# Designing an antibody Fv against a Segatella copri DUF3874 protein

The target was a DUF3874 domain-containing protein from Segatella copri.

Target sequence: MDKKFEQISPIKQCFLQVFEPASTPEMGEYLMAAAIFDILKQKFGSSLQVSRIQKLGRELQNIEGLKNQRTRFGTEYLVVRK

Starting Fv, with its heavy chain (HC) and light chain (LC) each numbered sequentially: VH: EVQLVQSGAEVKKPGASVKVSCKASGYNILYYAIYWVRQAPGQGLEWIGEIYALLGLTNFNEKFKSRATLTVDTSTSTAYLELSSLRSEDTAVYYCARGHNMDYWGQGTLVTVSS VL: DIQMTQSPSSLSASVGDRVTITCKASQNIDDYLAWFQQKPGKAPKGLIYSASILQSGVPSRFSGSGSGTDFTLTISSLQPEDFATYYCQQSGGSEDTFGQGTKVEIK

The predicted pose of the binder on its target:
């Protein structure tokens, strides 16, 4: 089975159209999962295929190289906005 | 560029209230937490609380919880700290700062409480 | 609430010296520890977050180490612009708390 050709989830596809992982704080900034969700929903609407932030959070945890930190208000991700 | 610009100095009597503003520019205030910190003359830093406008969430230092109110007006991109029942020991410079890592700070607002 | 104790409260040093400031938490805060620099009449400036990660634009002579309860800020070669007061701050508990500060003065 060739894993290279498995489809990237709609959530990951939408995320990667707007953001990319930053390797250092110099290259990007931390942004709350809730903020990422709101930005993606505004741009993609129903095409995002997610109604719950928890599903977005699970998908973001699976993105290679995407650093995160916990805060009292939720998880933040280190991103560059395209 | 990100900037946080605070309102001017205030002089208040004990028992009054003060409302300090923090106007954000260069980013969307809805998407980042705002932290409030104060510093009494010759003293260290003291955390007051934090607000995240997108979710309407706040968290406070218990010392201030009964007297402090944090709000954000997204239409003017401005955060507010209101502190009531002022005492002389509330005399301090009040700062706002952006985000969990406090990467940008306002210039500070001196609030003087004297009889 | 979690108390933060900084050591020393002040120190005198010369340009080029290696400076070490410590911060001790009253209970485990994992790596939820930040360091700030403040010059007279100015707002604090973030130096380090997550105990060891430099904020954007901070010179590499600054480094942080530690986890749990014991943390250290090191300036490897002190420069004239580094004379300031330094604060640690924890965000591992339900509230944030700052250490009392360490004033670094010219010798």
């Amino acid at each position: 089975m060739d894993k290279k050709f498995e489809q990237i989830s709609p959530i990951k596809q939408c995320f990667l159209q707007v953001f990319e992982p930053a390797s250092t704080p110099e290259m990007g900034e931390y942004l709350m999962a809730a903020a990422i969700f709101d930005i993606l929903k505004q741009k993609f609407g129903s095409s995002l295929q997610v109604s719950r932030i928890q599903k977005l959070g699970r998908e973001l945890q699976n993105i290679e190289g995407l650093k995160n930190q916990r805060t009292r208000f939720g998880t933040e991700y280190l991103v560059v906005r395209k | 560029e990100v900037q946080l610009v605070q309102s001017g100095a205030e002089v208040k009597k004990p028992g009054a209230s003060v409302k300090v503003s923090c106007k954000a520019s260069g980013y969307n205030i809805l998407y980042y937490a705002i932290y409030w910190v104060r510093q009494a003359p010759g003293q260290g830093l003291e955390w007051i609380g934090e607000i995240y406008a997108l979710l309407g969430l706040t968290n406070f230092n218990e010392k201030f919880k009964s007297r402090a109110t944090l709000t954000v007006d997204t239409s003017t991109s401005t955060a507010y700290l209101e502190l009531s029942s002022l005492r002389s020991e509330d005399t301090a410079v009040y700062y706002c700062a952006r985000g969990h890592n406090m990467d940008y700070w306002g210039q500070g607002t001196l609030v003087t409480v004297s009889s | 609430d979690i108390q933060m104790t900084q050591s020393p409260s002040s120190l005198s040093a010369s340009v080029g010296d290696r400076v070490t400031i410590t911060c001790k938490a009253s209970q485990n805060i994992d790596d939820y520890l930040a360091w700030f620099q403040q010059k007279p009449g100015k707002a604090p400036k973030g130096l380090i977050y997550s105990a060891s990660i430099l904020q954007s634009g901070v010179p590499s002579r600054f480094s942080g180490s530690g986890s749990g309860t014991d943390f250290t800020l090191t300036i490897s070669s002190l420069q004239p612009e580094d004379f300031a007061t330094y604060y640690c701050q924890q965000s591992g508990g339900s509230e944030d708390t700052f250490g009392q500060g360490t004033k670094v003065e010219i010798k």

All structures and binding outcomes here were predicted by computation, and none was measured.

## Step 1: LC Y49T

When LC Y49T was introduced, predicted binding stayed about the same. LC Tyr49, a framework residue, had rested against target Pro25 and Tyr30, whereas the smaller threonine made no lasting contact. That packing therefore appeared dispensable. The starting design remained the baseline, meaning the best design so far, on which each new change was made.

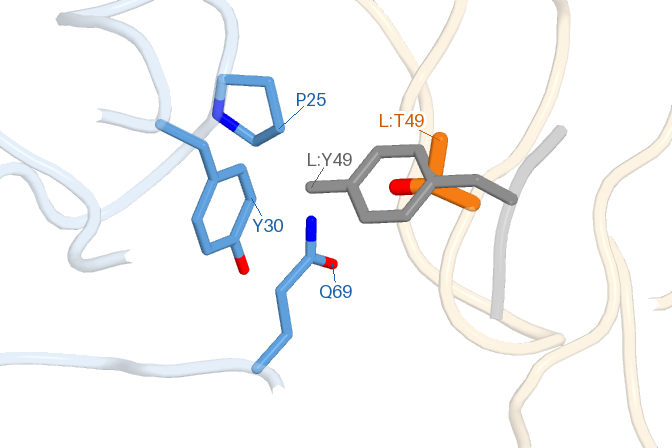
LC Y49T near target Pro25, Tyr30 and Gln69, with the old side chain in gray, the new one in orange and target residues in blue. Only one of the repeated predictions is pictured each time, with dashes for its possible hydrogen bonds; the text follows the consensus of the predictions, so the two can differ.

## Step 2: HC T58K

Once HC T58K was in the sequence, predicted affinity was essentially unchanged. Threonine and lysine alike only grazed target Phe73 from this CDR-H2 position, so the added length and charge seemed to find no partner. The change was not kept.

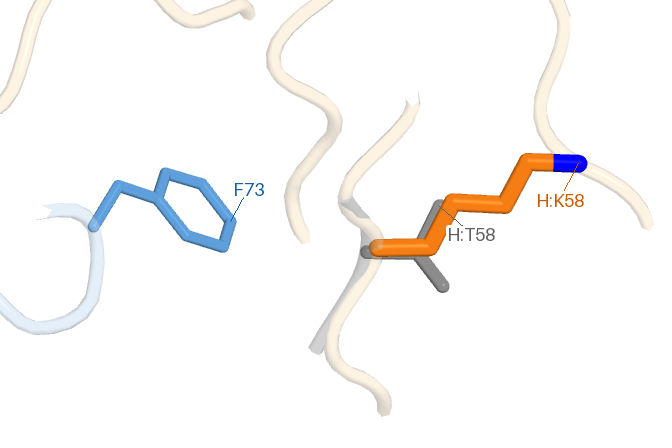
HC T58K beside target Phe73.

## Step 3: HC Y31F + HC E50K

The modelled consequence of HC Y31F + HC E50K for complex formation was a large loss. HC Tyr31 in CDR-H1 had packed against target Ala35, Asp38 and Ile39 and hydrogen-bonded to Asp38. HC Glu50 in CDR-H2 had formed a salt bridge with target Arg72 and touched Phe73.

The variant could not be placed reliably on the target. Phenylalanine lacks the hydrogen-bonding hydroxyl, and lysine would bring a positive charge toward an arginine. Either could have contributed, and both were discarded.

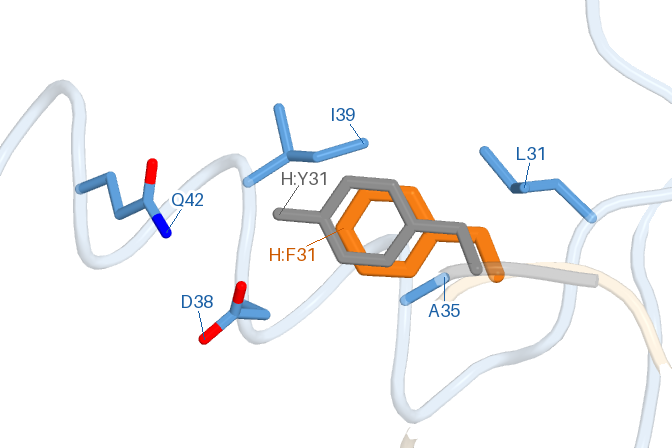
HC Y31F laid onto the earlier design's pose, with target Leu31, Ala35, Asp38, Ile39 and Gln42.

## Step 4: HC Y32N + HC R98N

As I read the prediction, HC Y32N + HC R98N was a major loss for binding. HC Tyr32 in CDR-H1 had hydrogen-bonded to target Glu29 and lain against Glu29 and Leu31, while HC Arg98 in CDR-H3 had made a salt bridge to the same glutamate. With short, neutral asparagines in their place, no dependable pose emerged. Removing a ring and a charge from one patch may have been too much, though their shares could not be separated. The baseline stood.

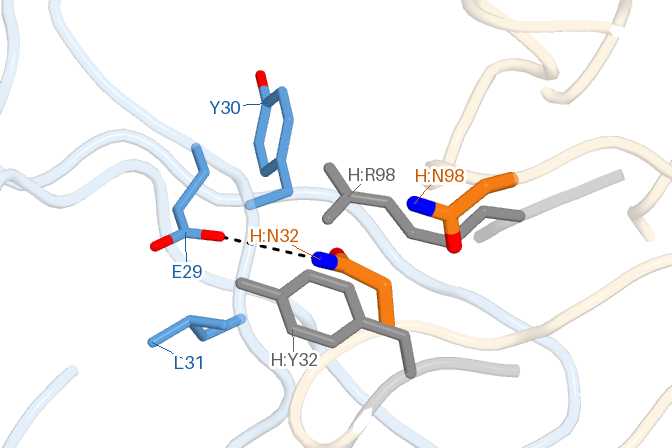
HC Y32N + HC R98N with target Glu29, Tyr30 and Leu31.

## Step 5: HC L55F

The computed binding call for HC L55F was a large loss. HC Leu55 in CDR-H2 had sat against Ala34 in a target helix, and the phenylalanine variant gave no convincing complex. Both residues are hydrophobic, so shape was the likelier problem: a broad, rigid ring may not have fitted where leucine did. Leucine was retained.

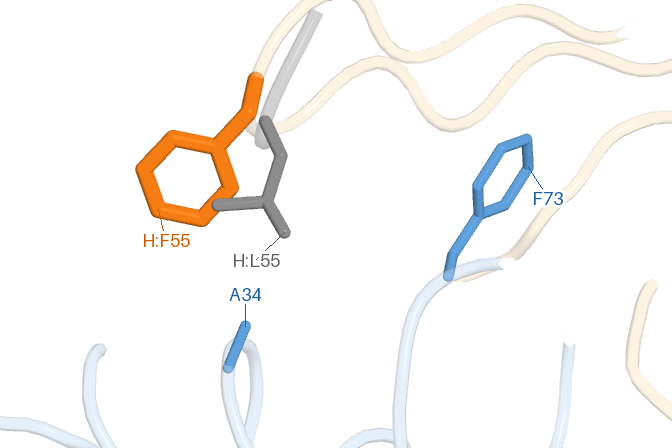
HC L55F superimposed on the earlier design's pose, near target Ala34 and Phe73.

## Step 6: LC D30K

When LC D30K was introduced, predicted binding improved. Neither aspartate nor lysine at this CDR-L1 position made a steady contact with the target, so the contacts did not explain the gain. Reversing the charge might have acted indirectly, for example on the loop's conformation. This variant became the baseline.

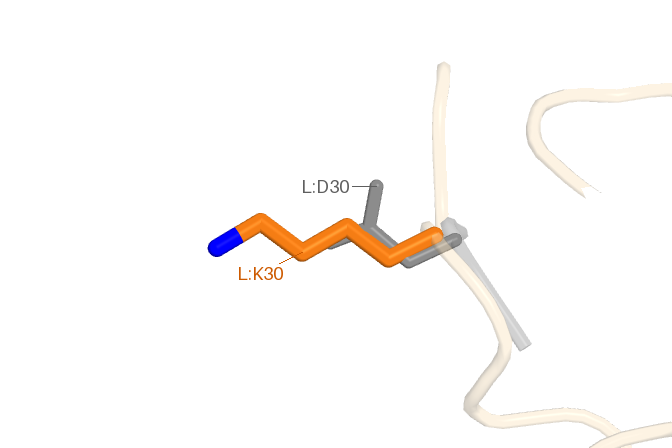
LC D30K, with no target residue close enough to be drawn.

## Step 7: HC Y31G

Once HC Y31G was in place, expected affinity was far lower. Glycine removed the whole side chain that had covered target Ala35, Asp38 and Ile39 and hydrogen-bonded to Asp38, and the binding pose became uncertain. Because this change came alone, it supported HC Tyr31 as an anchor on the target helix, although glycine's flexibility could also have unsettled the loop. It was rejected.

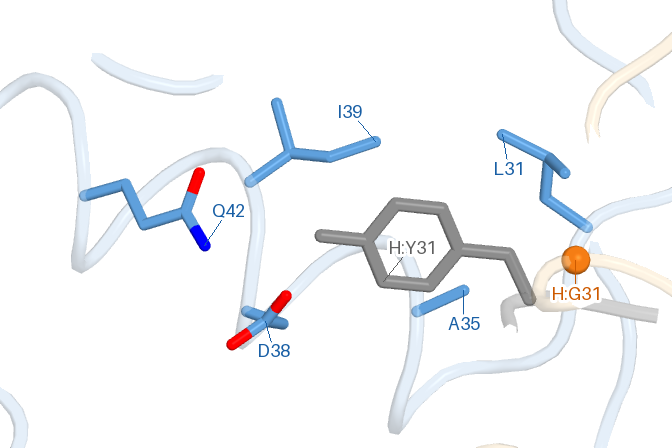
HC Y31G with target Leu31, Ala35, Asp38, Ile39 and Gln42.

## Step 8: HC Y31N + HC N59Q

For HC Y31N + HC N59Q, the predicted effect on complex formation was a severe loss. HC Asn31 touched only target Ala35, giving up the tyrosine's contacts with Asp38 and Ile39. In CDR-H2, HC Gln59 kept the asparagine's contact with target Phe73 and also reached Arg72.

Elsewhere, HC Tyr52 gained packing on target Ala34 and a hydrogen bond to the Ala35 backbone, while LC Glu95 lost its backbone hydrogen bond to target Arg72. Asparagine was probably too short to replace the tyrosine, though the second change may also have cost something. Neither was carried forward.

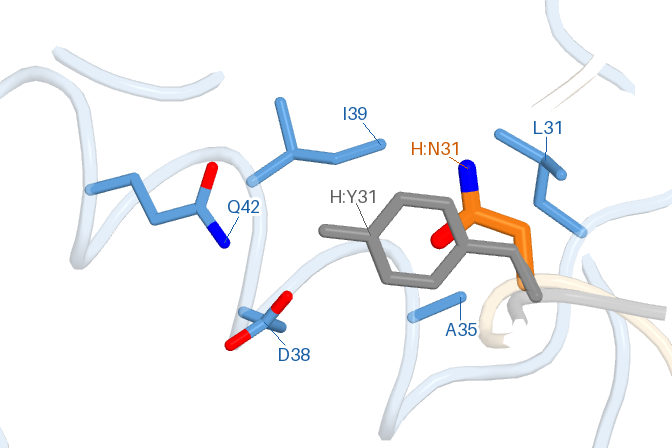
HC Y31N with target Leu31, Ala35, Asp38, Ile39 and Gln42.

## Step 9: LC S94H

To my eye, the prediction made LC S94H a non-event for binding. LC Ser94 in CDR-L3 had hydrogen-bonded to target Arg72 through its backbone, and histidine did the same. A main-chain bond can survive a new side chain as long as the loop holds its shape. The baseline was unchanged.

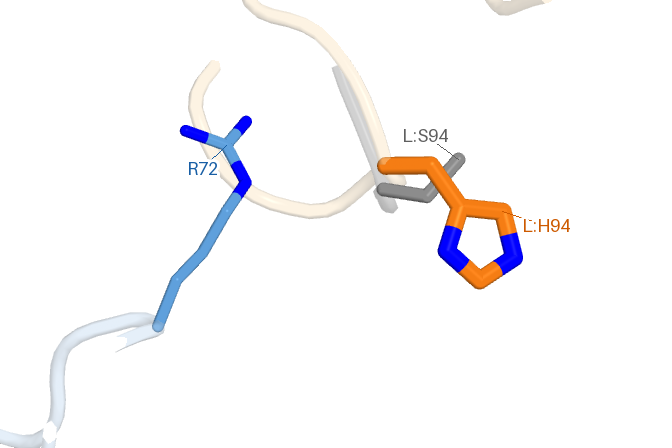
LC S94H beside target Arg72.

## Step 10: HC A33M

The predicted binding call for HC A33M was a gain. HC Ala33 in CDR-H1 had only brushed target Phe73, whereas methionine packed against it. A long, flexible, nonpolar side chain suits an aromatic neighbor and probably filled space that alanine had left open.

CDR-H3 contacts shifted too. HC His100 left target Thr71 for Tyr30 and Gln69, hydrogen-bonding to the latter, and HC Asn101 lost its own bond to Gln69. The salt bridge from HC Arg98 to target Glu29 also disappeared, so it did not seem essential. HC A33M joined LC D30K in the baseline.

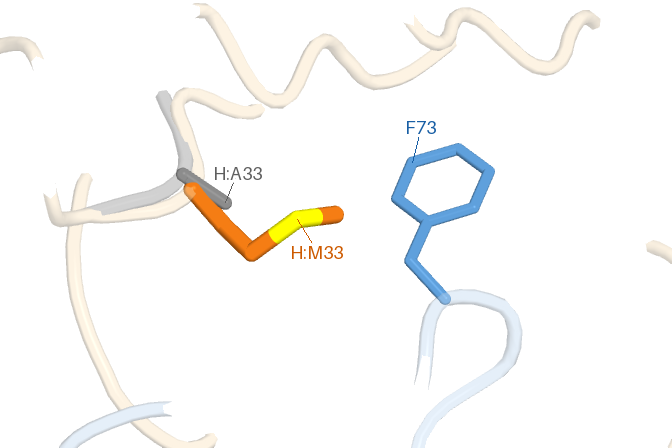
HC A33M beside target Phe73.

## Step 11: HC Y52G + LC G93D

When HC Y52G + LC G93D was introduced, modelled binding weakened drastically. HC Tyr52 in CDR-H2 had packed against target Met32 and Phe73 and hydrogen-bonded to the Ala35 backbone. LC Gly93 in CDR-L3 had offered a backbone hydrogen bond to target Arg72.

No trustworthy pose was found for the variant. Removing the ring may have left a cavity, and replacing LC Gly93 may have distorted the loop despite aspartate's complementary charge. The two effects could not be told apart, and the pair was dropped.

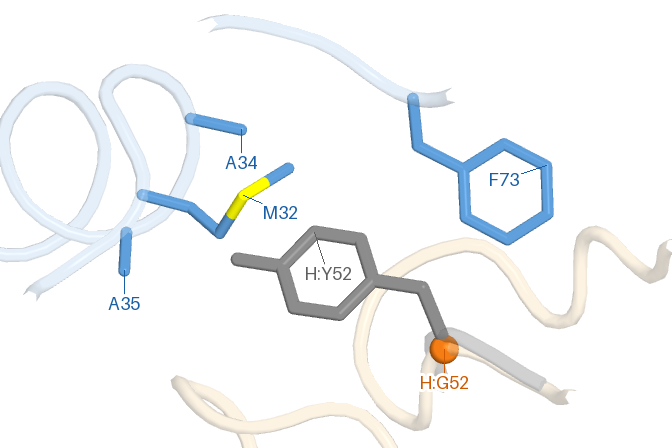
HC Y52G laid onto the earlier design's pose, with target Met32, Ala34, Ala35 and Phe73.

## Step 12: HC L57F

Once HC L57F was in the sequence, computed affinity was lower. Leucine and phenylalanine at this CDR-H2 position both packed against target Phe73. HC Arg98 regained its salt bridge to target Glu29 and HC His100 moved from target Tyr30 to Thr71, while LC Tyr32 lost contact with target Gln69. The larger ring may have nudged the interface out of its better fit, but the contacts gave no clear cause. Leucine stayed.

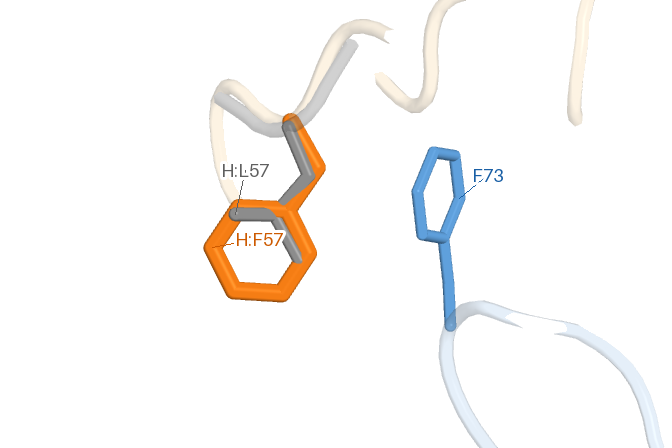
HC L57F beside target Phe73.

## Step 13: HC L54I + LC Y49R

The expected consequence of HC L54I + LC Y49R for the complex was a large loss. HC Leu54 in CDR-H2 had touched target Ala34, Ala35 and Asp38, but isoleucine missed Ala35. LC Arg49 gave up the tyrosine's packing on target Pro25 and Tyr30 and only skimmed Gln69. HC Asn59 also lost target Phe73, and HC His100 traded target Tyr30 and its Gln69 hydrogen bond for Thr71.

Since threonine had been tolerated at LC position 49, losing that tyrosine was unlikely to be the whole explanation. The arginine itself, isoleucine's branching close to the backbone, or both could have been responsible. Neither change was kept.

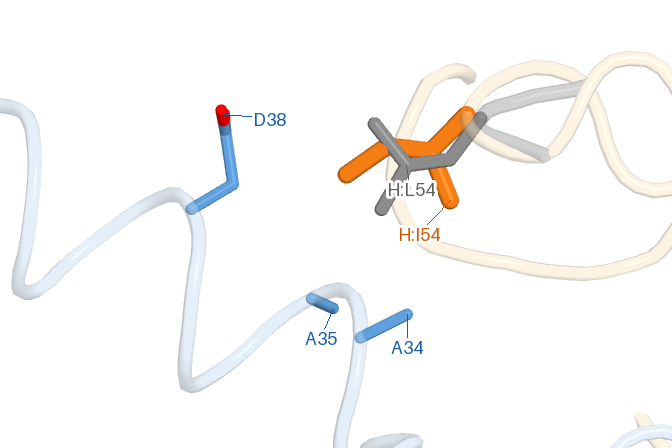
HC L54I with target Ala34, Ala35 and Asp38.

## Step 14: LC S91G

In my reading of the model, LC S91G was a loss for binding. Serine and glycine at this CDR-L3 position both made only marginal contact with target Arg72. The differences appeared in CDR-H3: HC His100 lost its packing on target Tyr30 and its hydrogen bonds to Gln69 and Glu76. It settled against target Thr71, while HC Asn101 bonded to Gln69. Serine may have helped support the neighboring loops, and it was retained.

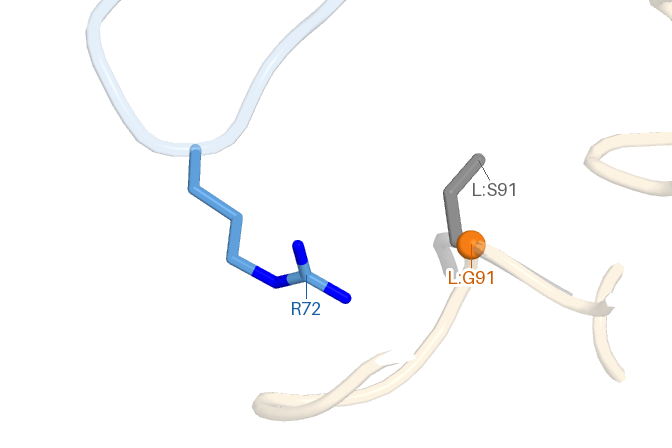
LC S91G near target Arg72.

## Step 15: HC Y32H + LC G92Y

The computed binding call for HC Y32H + LC G92Y was a gain. HC His32 preserved the tyrosine's hydrogen bond to target Glu29 and its packing on Glu29 and Leu31, as a smaller polar ring could. LC position 92 in CDR-L3 made no persistent target contact as either glycine or tyrosine.

HC Met33 now reached target Thr71. HC His100 moved from target Tyr30 and Gln69 to Thr71, and HC Asn101 took over the Gln69 hydrogen bond. A similar CDR-H3 shift had accompanied the loss in step 14, so it could not by itself explain the gain. Neither change could be credited alone, and both entered the baseline.

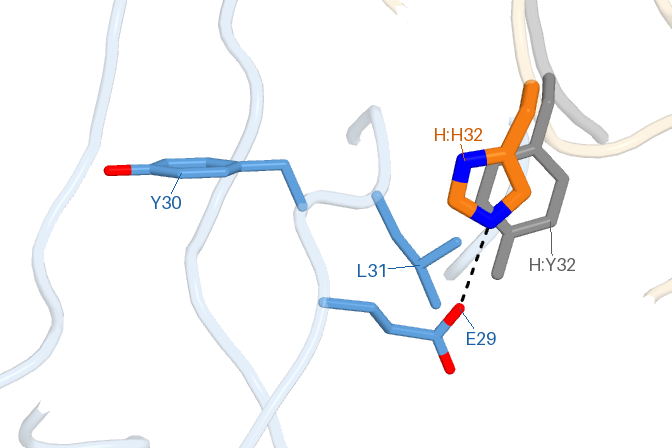
HC Y32H with target Glu29, Tyr30 and Leu31.

## Step 16: LC I29V

When LC I29V was introduced, predicted binding hardly moved. Neither residue at this CDR-L1 position engaged the target steadily, and valine kept isoleucine's branched, nonpolar character with one carbon fewer. The baseline stayed as it was.

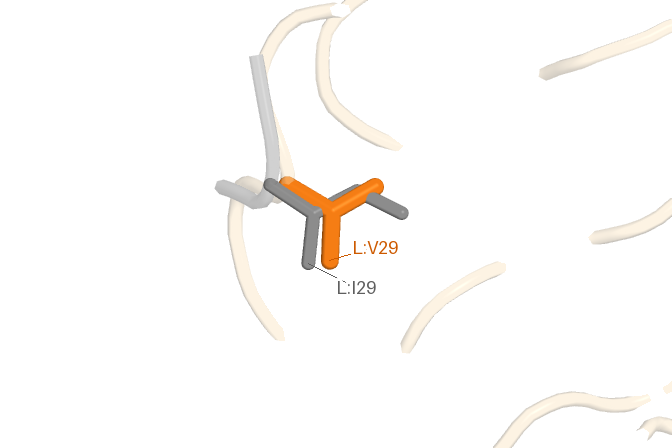
LC I29V, with no target residue near enough to be shown.

## Step 17: HC Y31I + LC S56N

Once HC Y31I + LC S56N was in the sequence, predicted affinity was lower. HC Ile31 packed against target Leu31 and Ala35 but lost the tyrosine's contacts with Asp38 and Ile39, including the hydrogen bond. In CDR-L2, LC Asn56 touched target Glu26 as serine had, although neighboring LC Gly57 lost its backbone hydrogen bond to that residue. The result fitted a preference for tyrosine at HC position 31, but the LC change may have shared the cost. Both were set aside.

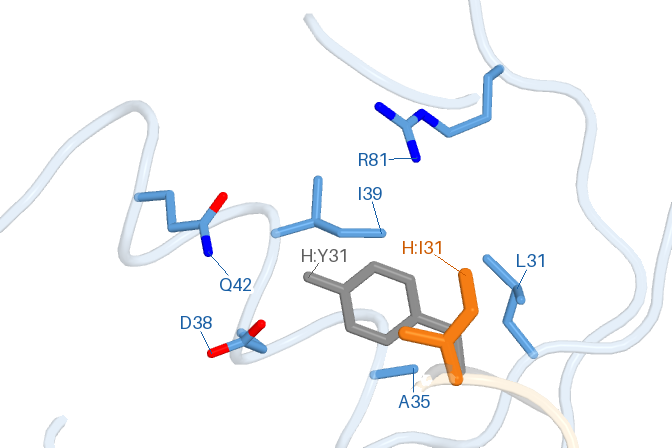
HC Y31I with target Leu31, Ala35, Asp38, Ile39, Gln42 and Arg81.

## Step 18: LC I53F + LC S94D

The modelled effect of LC I53F + LC S94D on complex formation was little or no difference. LC Ile53 in CDR-L2 had been in faint contact with target Pro25, and phenylalanine made no stable contact. LC Asp94 kept the backbone hydrogen bond to target Arg72 without adding a salt bridge, while HC Met33 lost its contact with target Thr71. As in step 9, LC position 94 seemed to contribute mainly through its backbone. The pair was not adopted.

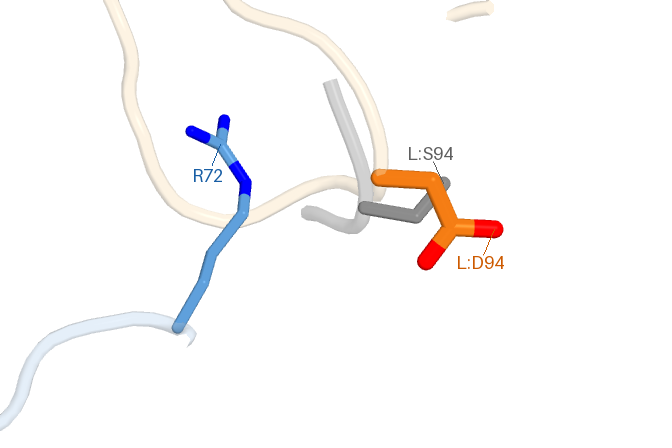
LC S94D beside target Arg72.

## The resulting design and what the target favored

The best design was the baseline from step 15, carrying HC Y32H + HC A33M + LC D30K + LC G92Y. It was predicted to bind far better than the starting Fv, with a confidently modelled interface.

Final sequence: VH: EVQLVQSGAEVKKPGASVKVSCKASGYNILYHMIYWVRQAPGQGLEWIGEIYALLGLTNFNEKFKSRATLTVDTSTSTAYLELSSLRSEDTAVYYCARGHNMDYWGQGTLVTVSS VL: DIQMTQSPSSLSASVGDRVTITCKASQNIKDYLAWFQQKPGKAPKGLIYSASILQSGVPSRFSGSGSGTDFTLTISSLQPEDFATYYCQQSYGSEDTFGQGTKVEIK

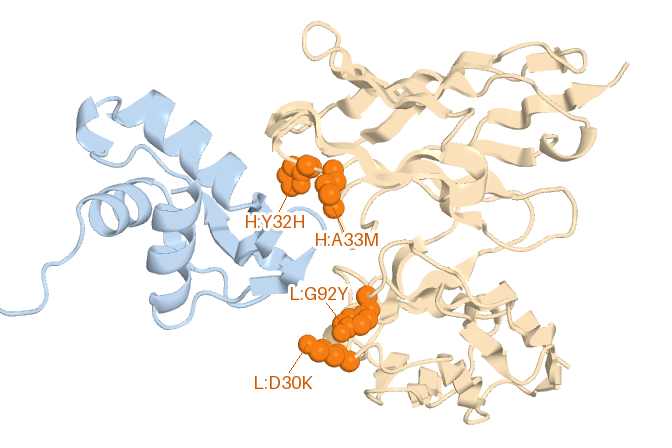
The whole final complex, with the target in pale blue, the binder in pale orange and side chains that differ from the start as orange spheres.

Along the target helix bearing Ala34, Ala35, Asp38 and Ile39, the predictions favored tyrosine at HC position 31, where it could both pack and hydrogen-bond. Every variant replacing it fared worse, although only glycine was tested alone. HC Leu54 and Leu55 completed this patch. At target Glu29 and Leu31, the better designs had a polar ring at HC position 32, with histidine in the best.

Around target Phe73, the predictions favored methionine over alanine at HC position 33, alongside HC Tyr52, Leu57 and Asn59. Target Arg72 was held by the acidic HC Glu50 and LC Asp96 and by the backbone of LC residues 93 to 95. Lysine at LC position 30 was also favored, for reasons the contacts did not reveal, while LC position 94 accepted quite different side chains.

The predictions argued against phenylalanine at HC positions 55 and 57 and against glycine at HC position 31 or LC position 91. With less certainty, because the changes came in pairs, they also discouraged reversing the charge of HC Glu50, removing the ring of HC Tyr52, or replacing HC Leu54 or LC Gly93.